Designing a minibinder against an Aspergillus short-chain dehydrogenase/reductase

The target, the short-chain dehydrogenase/reductase SDR from Aspergillus subgen. Circumdati: MSFPYKHFLLIGATSGIGKAMADRLIESGAKVTAVGRRQDRLDEFVRQHGEDKASAMNFDISKTEQAPQFARDVFAKYPDIDCVQRQHNLTSQETFKLDEFLNEVHVDFTSLVALAHAFLPYLKAKTEPVGFIL

The starting binder, 94 residues long: NLFVHVNRDGRDPFKLNLEKLVKLAEEDPKKRDYILKELKKIMGELDEAMEDIDEDLEEEDDPGERRVLRAIRNVIRENRDTLADAYNEIERQN

The site combined a largely hydrophobic helical surface, from target L98 to K124, with a nearby loop and a strand spanning target V130 to L134. The binder paired its first strand with that strand and laid three helices across the rest. Residues below belong to the binder unless assigned to the target.

No experiment backs these structures or outcomes; all are computed predictions. Each mutant was made from the best design so far, the incumbent, and its mutations were kept only where stated.

1. H to Y at position 5, N to S at position 7 and A to L at position 49 were together predicted to be harmless. On the strand, Y5 preserved histidine's contacts, while S7 lost a hydrogen bond to target Q87. L49 in helix 2 newly reached target F109, T110 and V113, so gains and losses may have cancelled.

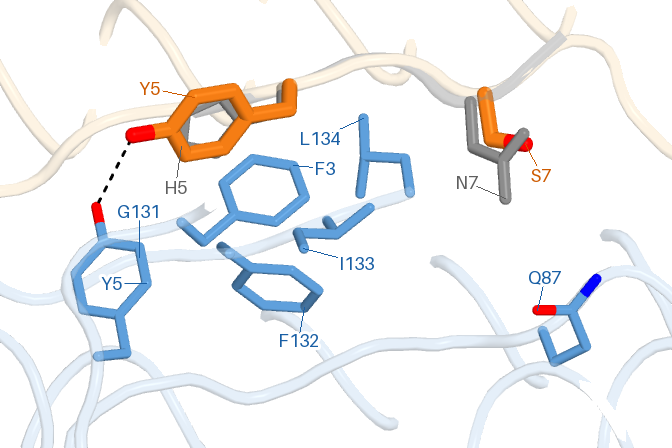
H to Y at position 5 and N to S at position 7 near target Y5, Q87 and I133, with old side chains gray, new ones orange and target residues blue. Here and below, any dashes link polar atoms that lie close in one sampled model; the text counts only contacts that most of the models share.

2. With G to L at position 10 and D to Y at position 56, the mutant scored below the incumbent. L10 in helix 1 met target H88, and Y56 in helix 2 traded a hydrogen bond to target H117 for packing. The strand lost contacts with target Q87 and L134, which perhaps outweighed the additions.

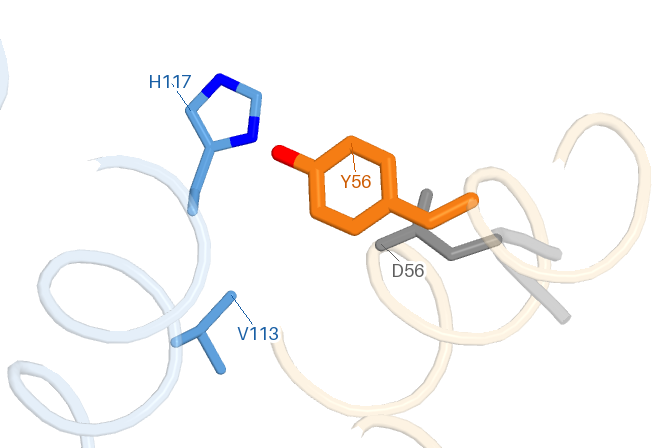
D to Y at position 56, with target V113 and H117.

3. N to H at position 1, K to I at position 20 and Y to H at position 34 were disfavored by the calculation. Terminal H1 kept its backbone bond, and H34 in helix 2 still bonded to target D99. In helix 1, position 20 switched from target F96 to F101. Strand contacts lost at target Q87, P129 and L134 may have mattered.

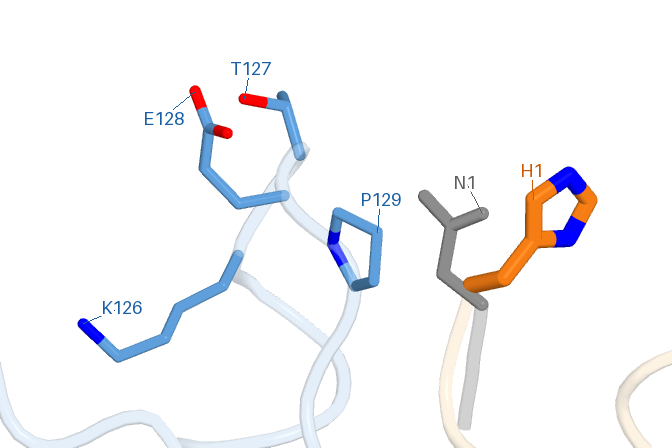
N to H at position 1, beside target K126 through P129.

4. F to M at position 3, L to V at position 21 and L to I at position 83 scored about level with the incumbent. M3 let go of target P129 but stayed paired through its backbone. V21 in helix 1 still met target L98 and F101, while I83 in helix 3 only grazed target V105.

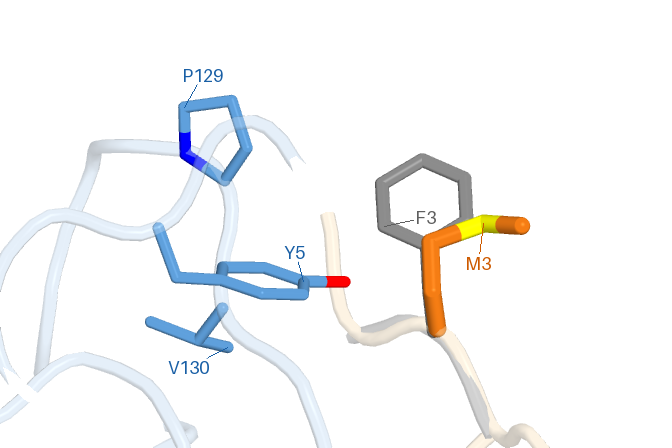
F to M at position 3, with target Y5, P129 and V130.

5. A to L at position 49 and I to L at position 53 improved the modelled interface, giving a new incumbent. Both lay in helix 2. Where alanine had made no steady contact, L49 covered target F109, T110 and V113; L53 stayed against target V113. Burying this patch probably helped, although L49 had brought no net gain in mutant 1.

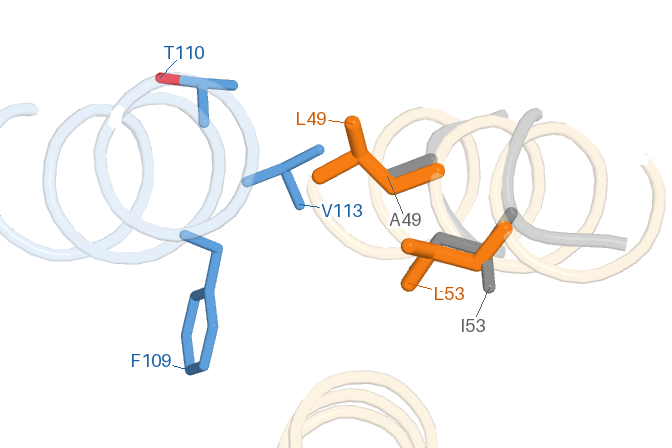
A to L at position 49 and I to L at position 53, facing target F109, T110 and V113.

6. L to F at position 46 and I to V at position 72 were predicted to be helpful and were carried forward. F46 in helix 2 offered target F109 an aromatic partner. The smaller V72 in helix 3 retained target L112 and L134 and added V113, while the binder's L69 reached target L120. Either mutation could have refined the fit.

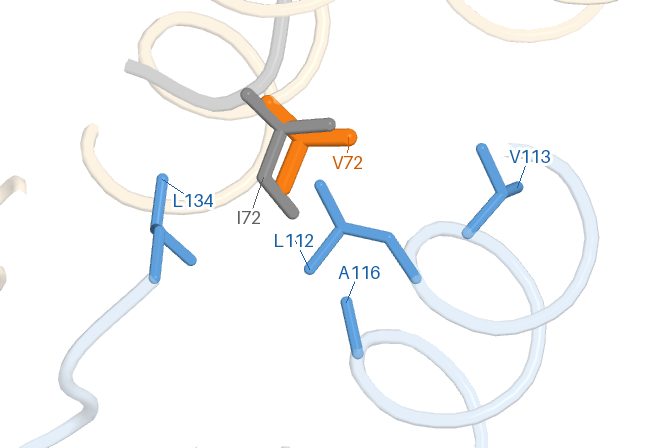
I to V at position 72, among target L112, V113, A116 and L134.

7. After H to M at position 5 and L to D at position 21, the modelled interface deteriorated sharply. M5 lost the hydrogen bond to target Y5, and D21 largely withdrew from target F96, L98 and F101. Placing a charge against that hydrophobic cluster was a likely cost.

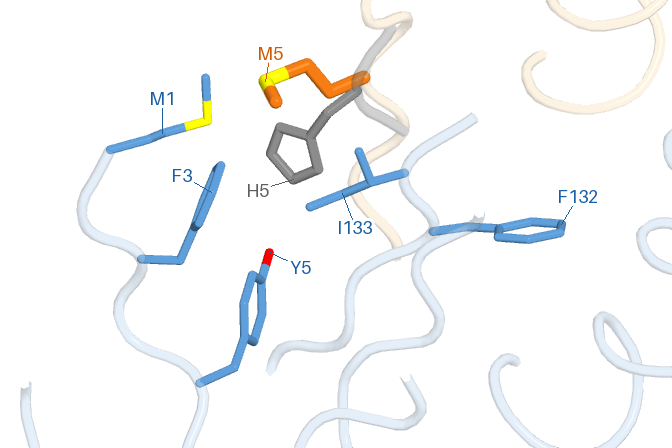
H to M at position 5, with target M1, F3, Y5 and I133.

8. P to A at position 13, D to Y at position 56 and E to A at position 65 scored above the incumbent and were adopted. A13 in helix 1 stayed against target T91, and Y56 lay against target H117 without aspartate's hydrogen bond. A65 in helix 3 gave up the salt bridge to target K124, but loop residue E60 formed one instead. Y56 had also appeared in disfavored mutant 2, so the accompanying changes probably mattered.

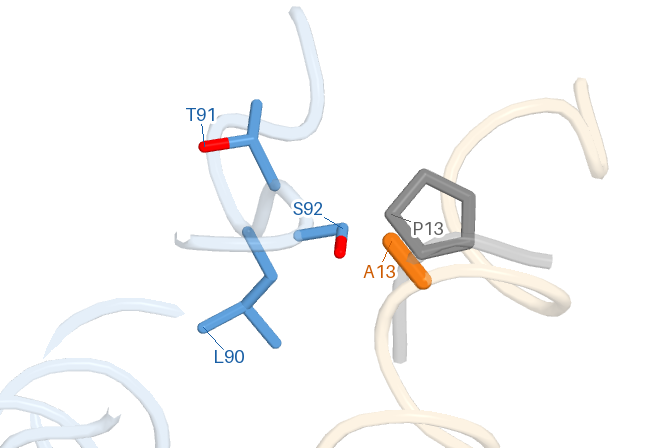
P to A at position 13, beside target L90, T91 and S92.

9. H to Y at position 5 and L to A at position 21 made little difference to the prediction. Y5 kept the hydrogen bond to target Y5. A21 lost target L98 and F101, retaining only F96, which suggested that bulk at position 21 was dispensable.

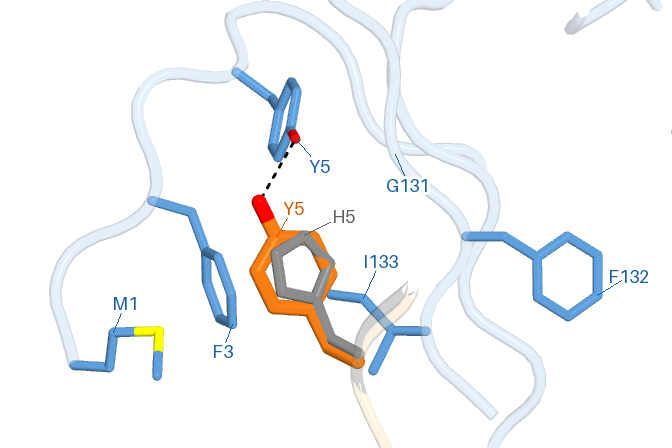
H to Y at position 5, near target M1, F3, Y5 and I133.

10. G to E at position 10 and K to R at position 20 were predicted to be harmless. E10 made fuller contact with target H88 than glycine had. R20 remained against target F96 but lost lysine's hydrogen bond to the backbone of target Q93.

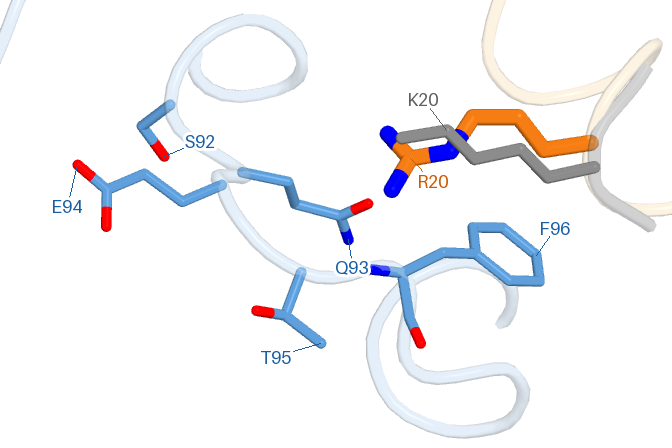
K to R at position 20, alongside target S92 through F96.

11. A to F at position 65 and L to M at position 69 were predicted to be harmful. Both helix 3 residues kept target L120, with F65 adding target K124 and M69 adding target A116 and H117. Helix 1 meanwhile lost contacts with target T91, Q93 and F96, so the extra bulk may have shifted the binder.

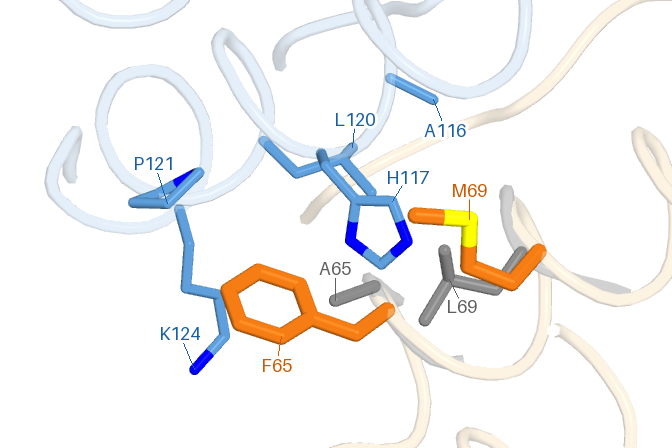
A to F at position 65 and L to M at position 69, with target A116, H117, L120 and K124.

12. F to I at position 14 and A to F at position 65 scored far below the incumbent. In helix 1, I14 lost target F101 and V105 while gaining target F109. F65 again reached target K124, and H5 lost its bond to target Y5. The steeper fall than in mutant 11 suggested a role for the F14 ring, without isolating it.

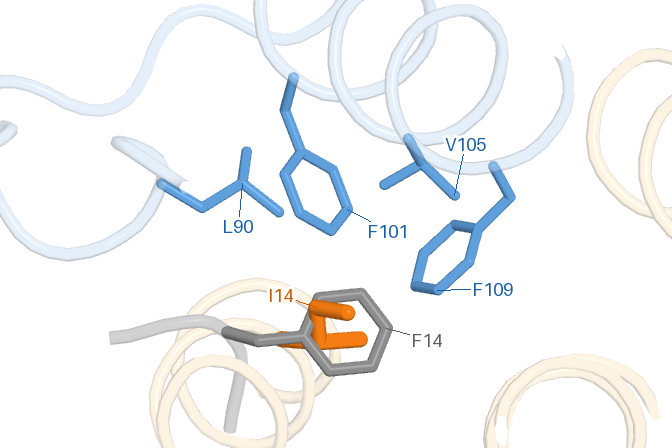
F to I at position 14, among target L90, F101, V105 and F109.

13. L to V at position 2 and H to Y at position 5 left the modelled interface about as good as before. On the strand, V2 lost target G131 but held target L123 and V130. Tyrosine reproduced histidine's contacts, consistent with both offering a ring that can hydrogen-bond.

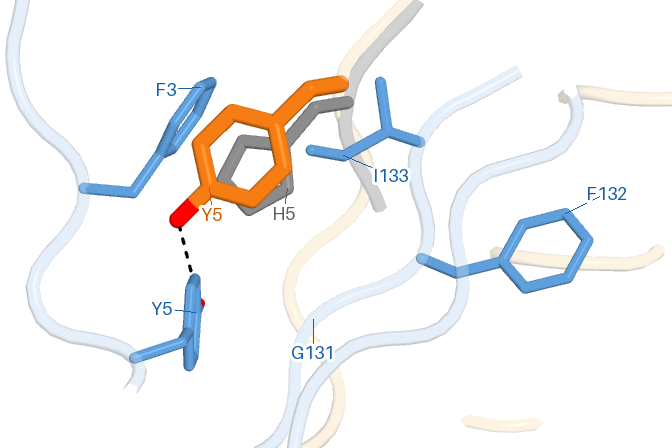
H to Y at position 5, with target F3, Y5 and I133.

14. F to Y at position 3, V to M at position 4 and N to M at position 79 were disfavored by the calculation. Y3 kept its strand contacts, and M79 in helix 3 stayed against target F109. M4 engaged target L134 as V6 and V72 lost it, possibly by crowding them out.

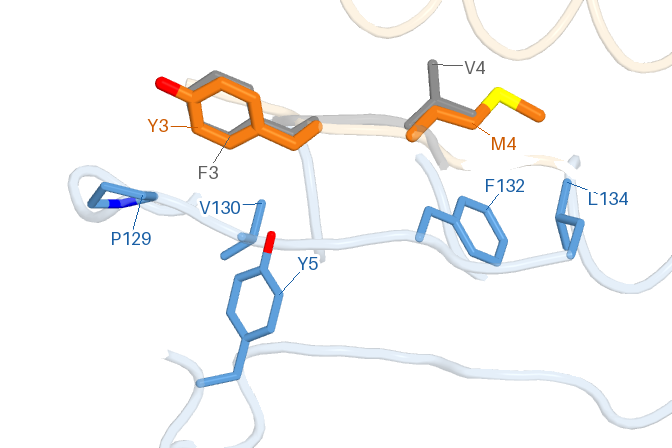
F to Y at position 3 and V to M at position 4, near target P129, F132 and L134.

15. With V to S at position 6 and Y to F at position 56, the mutant scored alongside the incumbent. S6 scarcely reached target L134, which valine had contacted. F56 still lay against target H117, suggesting that the tyrosine hydroxyl was unnecessary.

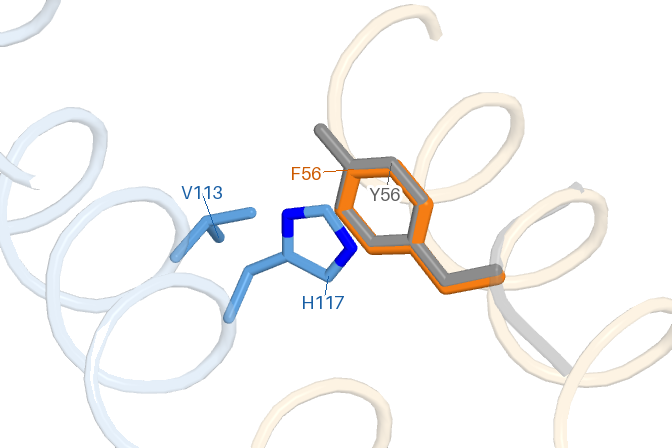
Y to F at position 56, with target V113 and H117.

16. L to Y at position 2 and V to D at position 72 were predicted to be very harmful. Y2 added target L120 and K124, but D72 lost target V113 and L134, and H5 parted from target F3 and Y5. A carboxylate in hydrophobic surroundings was a plausible cause, though the larger tyrosine may also have disturbed the strand.

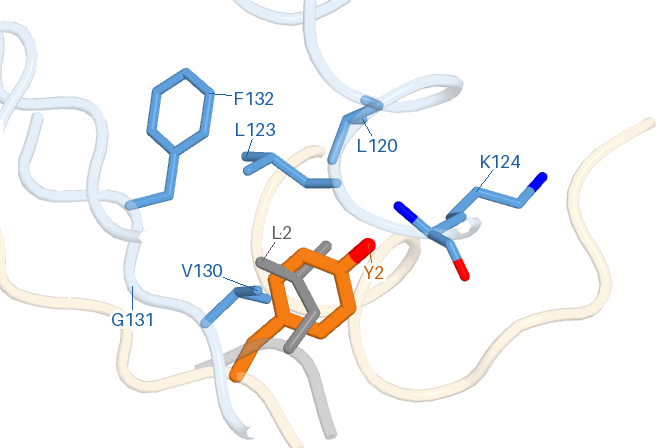
L to Y at position 2, among target L120, L123, K124 and V130.

17. L to N at position 49 and Y to D at position 56 scored below the incumbent. Polar N49 lost target F109 and T110, keeping only V113. D56 regained its hydrogen bond to target H117, which apparently could not make up for reduced hydrophobic cover.

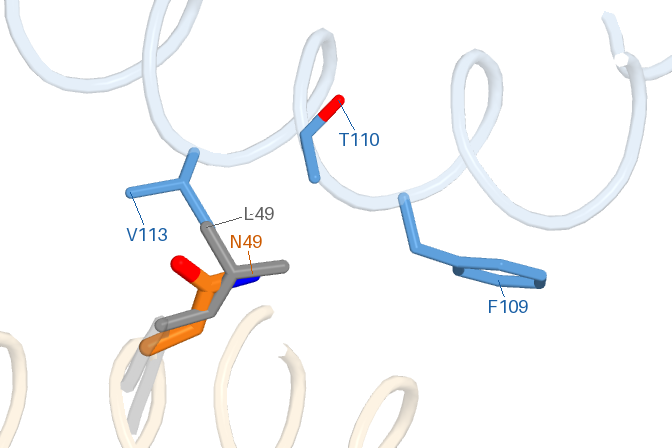
L to N at position 49, facing target F109, T110 and V113.

The best design was mutant 8, which also carried the mutations of mutants 5 and 6. It scored far above the start, and its interface was predicted with confidence.

Its sequence: NLFVHVNRDGRDAFKLNLEKLVKLAEEDPKKRDYILKELKKIMGEFDELMEDLDEYLEEEDDPGARRVLRAVRNVIRENRDTLADAYNEIERQN

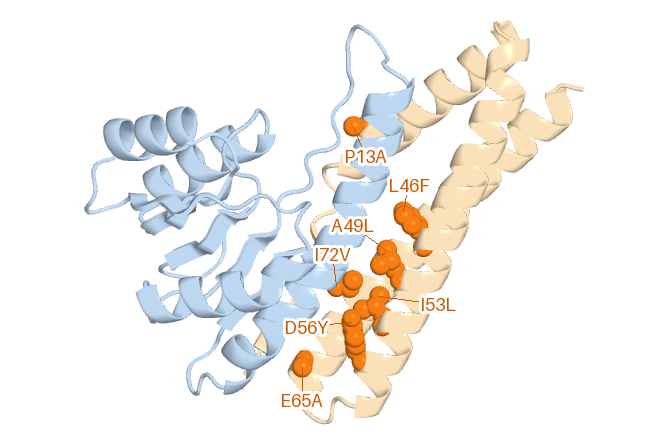
The final complex, with the target pale blue, the binder pale orange and side chains that differ from the start as orange spheres.

The predictions favored a binder whose strand paired with the backbone of target V130, F132 and L134, with histidine or tyrosine at position 5 bonding to target Y5. Across the helical surface they favored hydrophobic side chains: F14 against target F101 and V105, F46 and L49 around target F109, L53 against target V113, and compact V72 among target L112, V113 and L134. The best design also set an aromatic ring at position 56 against target H117, had alanine at position 65, and offered target K124 an acidic partner.

Disfavored mutants carried charge at position 21 or 72, a polar residue at 49, no ring at 5 or 14, or extra bulk at 4, 65 or 69. Because mutations always came in groups, these preferences remained inferences, and added contacts alone did not ensure a better prediction.